User: The target is a Roadblock/LAMTOR2 domain-containing protein from Nitrososphaerota.

Target sequence: MSRPQADPETRKYKEKCNSILAISPRIRYAGIMNRFGRTLAGGLRKGVVPLLKQDEARNEYFIEATRNQLRKNFERSIGKTEYTFTENEKVKILTIASEEHFYYITMEKDTPANEVARIIEEARKLVR

Starting nanobody, numbered sequentially along the chain: EVQLVESGGGVVQPGRSLRLSCAASGFAISYYYMHWVRQAPGKGLEWIGNISSSGSTKYNPSLKSLVTISRDDSTNTLYLQMNSLRAEDTAIYYCAKEFPFQFGDTDLGNFDYWGKGTLVTVSS

Co-folded model of the target and the binder:
């Protein structure tokens, strides 16, 4: 099975995911989804075993996409969502909202607080 | 290292049934969409069907009544059951692992690993 030649837009998304992964060895996954939660590009760090099965990950991205859309109703009152950080027992999750996309970034649970802060700052710079 | 090895092919008479196996290593088969695809001599690739990570199956409508896809998570093995075989089912049969993220935004998804295939010949 062969693939079509990647268009420039797809290569751009892949490069951005790789740049996010390069911010810290603590980052497990970096992905870009459209506003409906469909993955446009993503990369799992070499050697990392995913925590979510493929259907579970698709559902997770759909949940995040739905949340982003519903929260637009509050933007007049509290402003646009900039990022969301979710602390889970096994993984740290960062979602950064953009106009037509969102970025889904996961980190090792034991990532130190100062490194988490640095990752958020650097990732937000990269998505602009 | 990811590896997929198909087996169970051979020469069978029309009307008979055959079960193909795909032994997977280097990843847990239950985490990914897994597919069966075939290629008849001189023809393009034909999608047979898939099984999702949750266990749901989907089939090529033209083959739906003739095939069943299943898996055994404890042996990390994917199966294709084929019934009422016909000469037109002669093909090399491949299993394929779906890549969990998409470049190029296709509905079929992208396959990142393929087996070498197993030949099924249906002849009288």
């Amino acid at each position: 099975m062969s693939r079509p030649q990647a268009d420039p837009e797809t290569r751009k998304y892949k490069e951005k995911c790789n740049s996010i992964l390069a911010i810290s060895p603590r980052i497990r996954y970096a992905g870009i989804m459209n506003r409906f939660g469909r993955t446009l590009a993503g990369g799992l760090r070499k050697g990392v075993v995913p925590l979510l099965k493929q259907d579970e990950a698709r559902n997770e991205y759909f949940i995040e996409a739905t949340r982003n859309q519903l929260r637009k109703n509050f933007e007049r009152s509290i402003g646009k969502t900039e990022y969301t950080f979710t602390e889970n027992e096994k993984v740290k999750i960062l979602t950064i909202a953009s106009e037509e996309h969102f970025y889904y970034i996961t980190m090792e649970k034991d990532t130190p607080a100062n490194e988490v802060a640095r990752i958020i700052e650097e990732a937000r710079k990269l998505v602009r | 290292e990811v590896q997929l090895v198909e087996s169970g092919g051979g020469v069978v008479q029309p009307g008979r049934s055959l079960r193909l196996s795909c032994a997977a290593s280097g990843f847990a088969i239950s985490y990914y969409y897994m597919h069966w695809v075939r290629q008849a001599p001189g023809k393009g690739l034909e999608w047979i069907g898939n099984i999702s990570s949750s266990g749901s199956t989907k089939y090529n409508p033209s083959l739906k009544s003739l095939v069943t896809i299943s898996r055994d998570d404890s042996t990390n093995t994917l199966y294709l059951q084929m019934n009422s075989l016909r000469a037109e089912d002669t093909a090399i049969y491949y299993c394929a692992k779906e890549f969990p993220f998409q470049f190029g935004d296709t509905d079929l998804g992208n396959f990142d690993y393929w087996g070498k295939g197993t030949l099924v010949t249906v002849s009288s």

Reply: All structures and binding effects discussed here are computed predictions, not experimental measurements.

User: The binder's Ser53, in CDR2, hydrogen-bonds to the backbone and side chain of target Asp55. What is the impact of S53K on binding strength?

Reply: Predicted binding strength drops sharply, so the starting design remains the baseline. The variant cannot be placed reliably on the target. Lysine could attract aspartate in principle, but it is probably too long to replace serine's close hydrogen bonds.

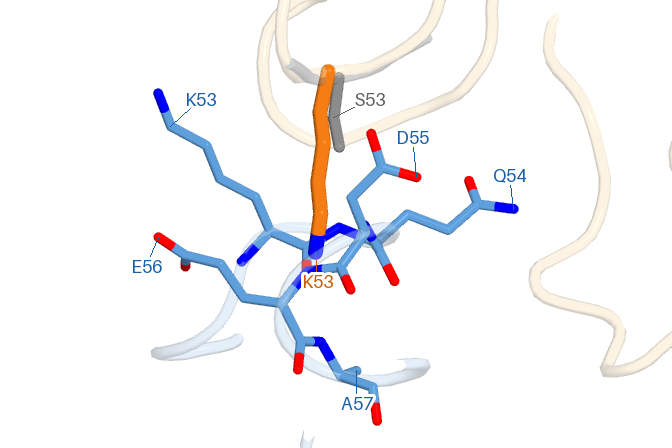
S53K overlaid on the earlier pose near target Asp55, with the old side chain gray, the new one orange and target residues blue. Dashes in these pictures mark polar contacts in a single prediction; some don't hold up in repeat predictions, and the text doesn't count them.

User: Pro100, in the binder's CDR3, only grazes target Gln54. After P100Y, how well does the nanobody bind?

Reply: It is predicted to bind better, and this variant becomes the baseline. Tyr100 lies against target Tyr29, Leu44, Pro50, Leu52 and Gln54. Its hydroxyl bonds to the backbone of Leu52, and its own backbone to Gln54. Binder Phe99 gains a backbone hydrogen bond to Gln54, while binder Glu98 loses its bond there. The ring likely fills a largely hydrophobic patch that proline leaves uncovered.

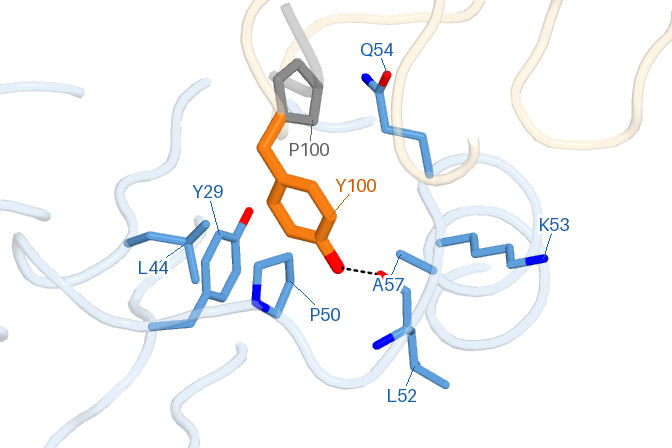
P100Y among target Tyr29, Leu44, Pro50, Leu52 and Gln54.

User: Binder Glu98 now just brushes target Gln54, which Phe99 holds through its backbone. Imagine a variant differing only by E98Q and F99A, both in CDR3. How would its affinity compare?

Reply: Predicted affinity is higher, and both changes join the baseline. Gln98 makes only slight contact with target Gln54 and Arg58, and Ala99 keeps the backbone bond. Target Arg58 gains a hydrogen bond with the backbone of binder Gln102 and a salt bridge with binder Asp105, while binder Phe103 meets target Arg38. The loop may settle better as a whole, though neither change can be credited alone.

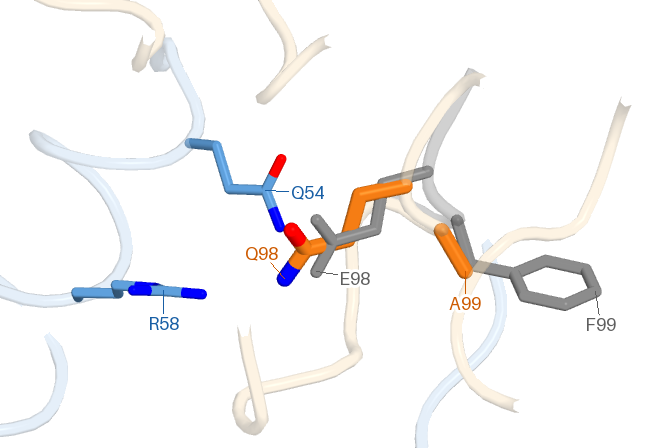
E98Q and F99A near target Gln54 and Arg58.

User: The binder's Tyr32, in CDR1, skims target Pro50 and Gln54. True or false: Y32F would boost affinity.

Reply: False; predicted affinity stays about level, and the baseline keeps tyrosine. Phe32 makes the same faint contacts, suggesting that the hydroxyl contributes little here.

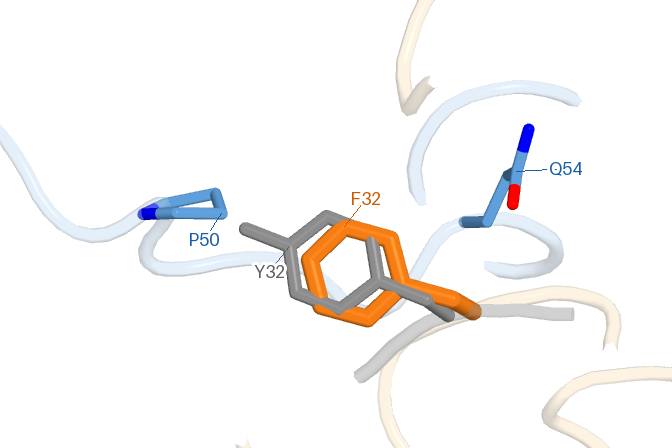
Y32F beside target Pro50 and Gln54.

User: Binder Ser52, in CDR2, hydrogen-bonds to target Asp55. Binder Tyr100 now rests on target Leu44, Pro50 and Ala57, with both hydrogen bonds intact. What do S52N and Y100F together do to binding strength?

Reply: Computed binding strength decreases, so neither is kept. Asn52 loses the bond to Asp55. Phe100 sits against target Pro50, Lys53, Gln54 and Ala57, but leaves Leu44 and has no hydroxyl for the Leu52 backbone. Either change, or both, could be responsible.

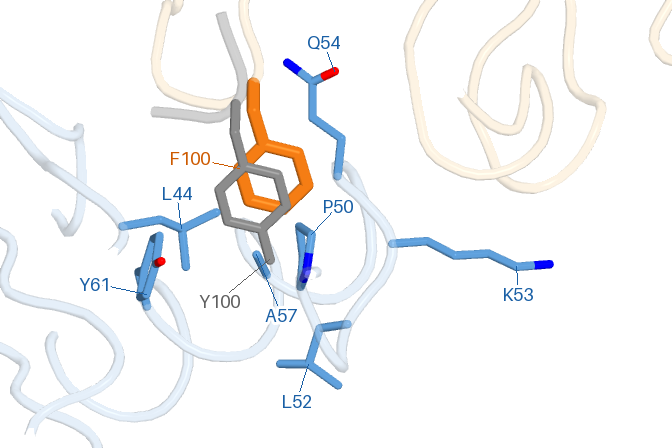
Y100F with target Leu44, Pro50, Leu52 and Gln54.

User: Take that same tyrosine, with its hold on target Leu44, Pro50 and Leu52. After Y100L alone, how well does the nanobody bind?

Reply: Far less well, by prediction, and the baseline stands. Leu100 touches target Pro50 and Gln54 but loses Leu44, Ala57 and the Leu52 bond. Binder Gln102 also lets go of target Arg58. Hydrophobicity alone seems insufficient without tyrosine's reach and polar tip.

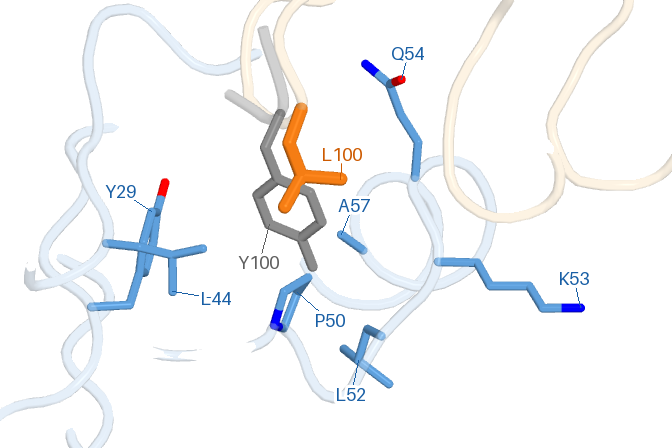
Y100L near target Leu44, Pro50, Leu52 and Ala57.

User: Binder Tyr31, in CDR1, lies along target Pro50, Leu52 and Lys53, adjoining the Tyr100 patch. How would a variant with Y31F and Y100I compare with the baseline?

Reply: Its expected affinity is lower, so both changes are dropped. Phe31 preserves those contacts and a backbone bond to target Gln54. Ile100 retains only target Leu44, and binder Gln102 and Phe103 lose contact with target Arg58. That points toward position 100, although the pair does not isolate it.

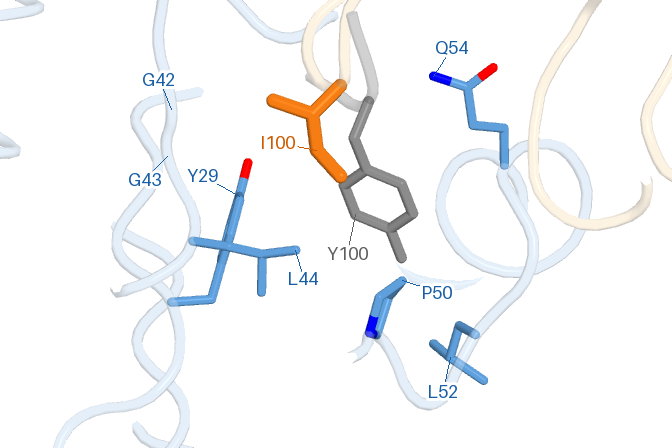
Y100I with target Tyr29, Leu44, Pro50 and Leu52.

User: Binder Tyr33, in CDR1, presses against target Gln54, Asp55 and Arg58, and its hydroxyl bonds to the latter two. True or false: Y33F, combined with Y100F at the Leu52 contact, would boost affinity.

Reply: False; modelled affinity goes down, and both tyrosines stay. The phenylalanine rings still contact the target, but the hydroxyl bonds to Asp55, Arg58 and the Leu52 backbone disappear. Those losses probably explain the decline, in unknown proportions.

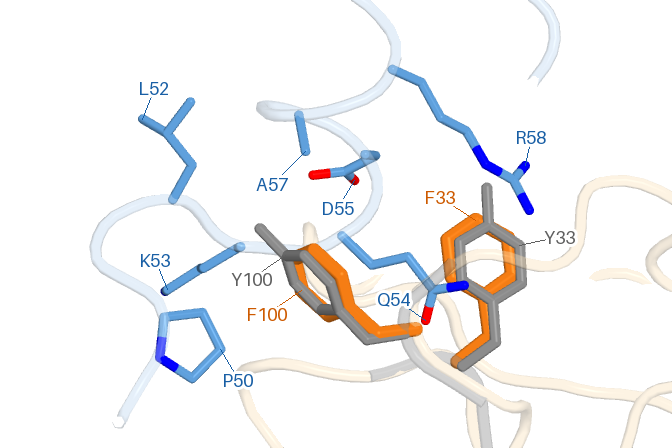
Y33F and Y100F near target Leu52, Gln54, Asp55 and Arg58.

User: Thr106, in the binder's CDR3, has no lasting contact with the target. What is the impact of T106N?

Reply: Predicted binding strength is essentially unaffected, and the baseline is unchanged. Asn106 finds no stable partner either, as fits a mild polar swap away from the interface.

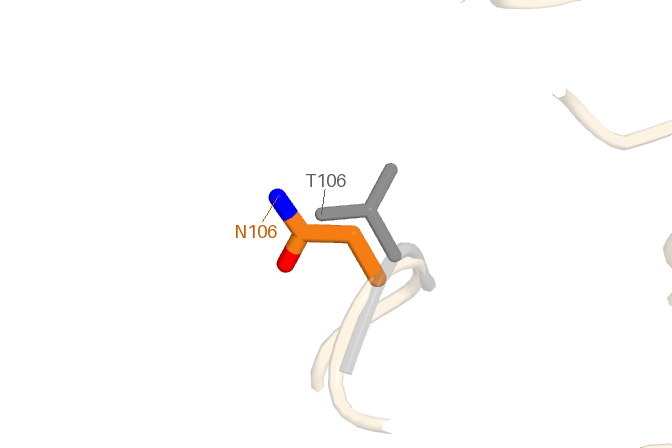
T106N, with no target residue close enough to be drawn.

User: Binder Phe101, also in CDR3, rests on target Tyr29 and Gly42. After F101G, how well does the nanobody bind?

Reply: It is expected to bind better, making this the new baseline. The Gly101 backbone hydrogen-bonds to target Gln54, while binder Tyr33, Ala99 and Tyr100 lose their backbone bonds to it. Binder Gln102 gains a bond to the backbone of target Gly42, and binder Tyr32 settles against target Pro50. Glycine's small size and backbone freedom may allow a loop fit worth more than the ring's contacts.

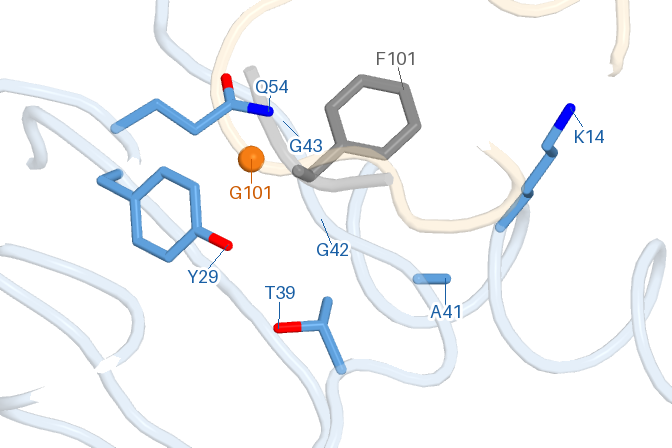
F101G near target Tyr29, Gly42 and Gln54.

User: Further along CDR3, Phe103 leans on target Arg38 and Thr39. Imagine changing only that, with F103Q. How would affinity compare?

Reply: Computed affinity is comparable, so the baseline keeps Phe103. Gln103 covers the same two residues, which suggests that this polar surface does not require an aromatic ring.

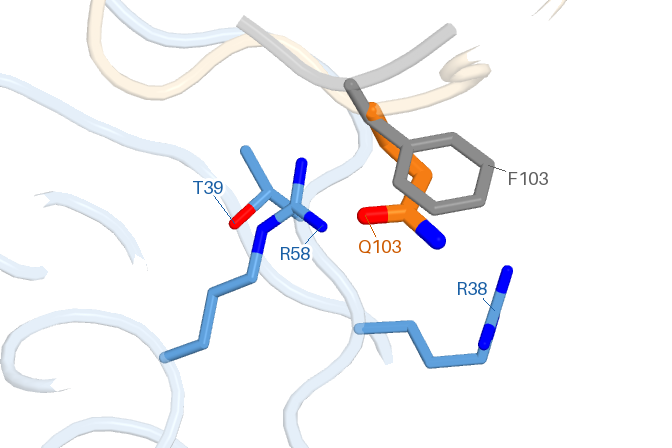
F103Q beside target Arg38, Thr39 and Arg58.

User: Binder Ser53 still makes both hydrogen bonds to target Asp55. True or false: S53W would raise affinity.

Reply: False; predicted affinity falls steeply, and serine stays. No dependable bound arrangement emerges, so the new contacts are unknown. As with lysine, the likely problem is a large side chain where a small hydroxyl fits.

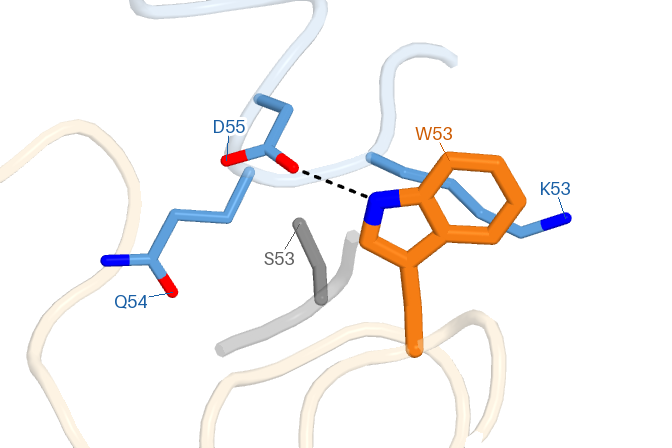
S53W near target Lys53, Gln54 and Asp55.

User: Binder Tyr32 now contacts target Pro50, and binder Ser52 bonds to target Asp55. How do Y32D and S52I together affect binding strength?

Reply: Modelled binding strength decreases, and neither is carried forward. Asp32 leaves Pro50 and only grazes target Gln54, while the Ile52 side chain cannot hydrogen-bond to Asp55. Binder Tyr33 also loses its bond to target Arg58. Lost ring packing and a disrupted polar network may both contribute.

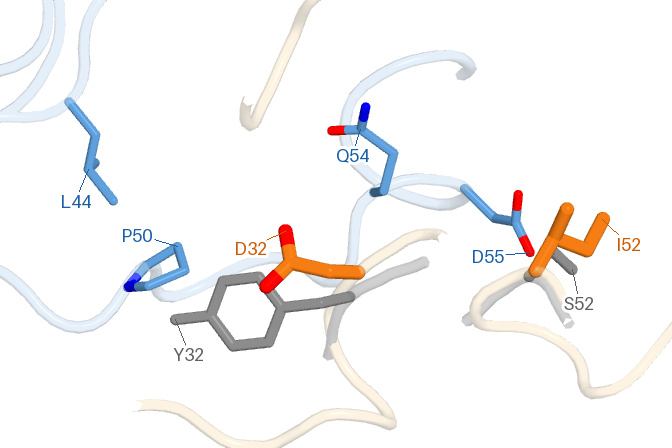
Y32D and S52I with target Pro50, Gln54 and Asp55.

User: Asn110, in the binder's CDR3, has only marginal contact with target Lys14. After N110S, how well does the nanobody bind?

Reply: Less well, according to the prediction, so Asn110 remains. Ser110 has no persistent target contact, and that small local difference hardly explains the result. Elsewhere, binder Gln102 and Asp105 lose their bonds to target Arg58, and backbone bonding to target Gln54 shifts from binder Gly101 back to Tyr33 and Ala99. Asparagine may help hold the loop's shape.

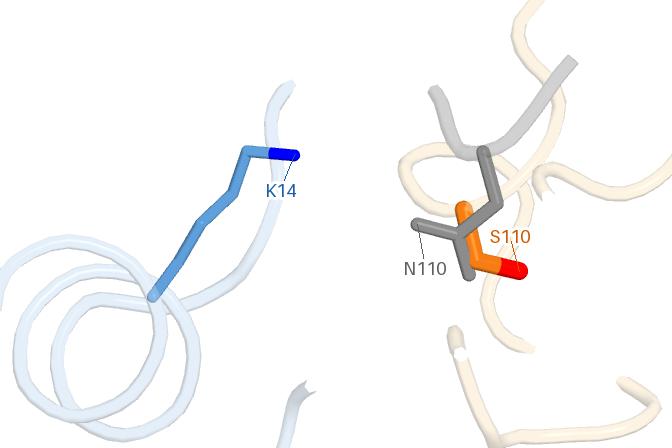
N110S near target Lys14.

User: In this baseline, binder Tyr100 touches target Tyr29, Leu44, Pro50 and Gln54 and bonds to the Leu52 backbone. How would a variant with only Y100I compare?

Reply: Its predicted affinity is much lower, and the baseline holds. Ile100 reaches only Leu44. Binder Tyr32 and Tyr33 lose their packing against target Pro50 and Arg58, respectively, and binder Gly101 loses its Gln54 bond. A short, branched side chain probably cannot span the patch or support the neighboring contacts.

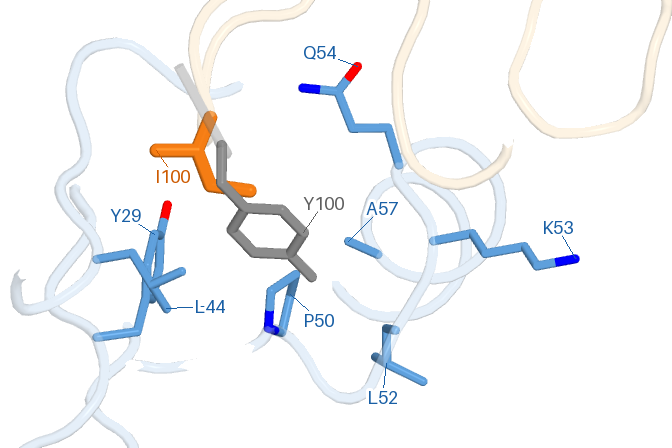
Y100I among target Tyr29, Leu44, Pro50, Leu52 and Gln54.

User: Which design ranks best overall?

Reply: The variant carrying E98Q, F99A, P100Y and F101G. It is predicted to bind far better than the start, with moderate confidence in its modelled interface.

Its sequence: EVQLVESGGGVVQPGRSLRLSCAASGFAISYYYMHWVRQAPGKGLEWIGNISSSGSTKYNPSLKSLVTISRDDSTNTLYLQMNSLRAEDTAIYYCAKQAYGQFGDTDLGNFDYWGKGTLVTVSS

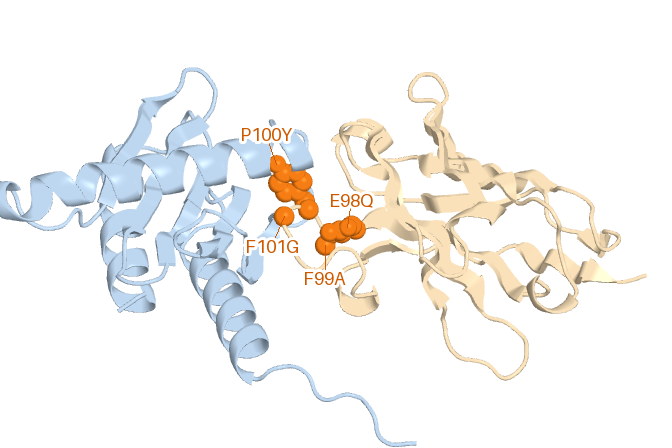
The whole final complex, with the target pale blue, the binder pale orange and side chains that differ from the start as orange spheres.

User: What does this target want from a binder?

Reply: The predictions favor a binder that grips the target from Pro50 to Arg58. At binder position 100 they favor tyrosine, whose ring covers target Leu44 and Pro50 while its hydroxyl reaches the Leu52 backbone. Around it, they favor glycine at 101, the Gln98 and Ala99 pair, and Asn110, probably for a loop shape that brings binder Gln102 and Asp105 to target Arg58.

In CDR1, the favored design lays aromatic rings at 31 and 32 against target Pro50, and Tyr33 bonds to target Asp55 and Arg58. In CDR2, Ser52, Ser53 and Ser54 surround Asp55 with small hydroxyl groups. Y32F, F103Q and T106N appear tolerated but bring no predicted gain.

The clearest things to avoid are large side chains at binder position 53 and aliphatic ones at 100. Replacing Ser52 or removing the hydroxyls of Tyr33 and Tyr100 also looks unfavorable, though that evidence comes only from paired changes.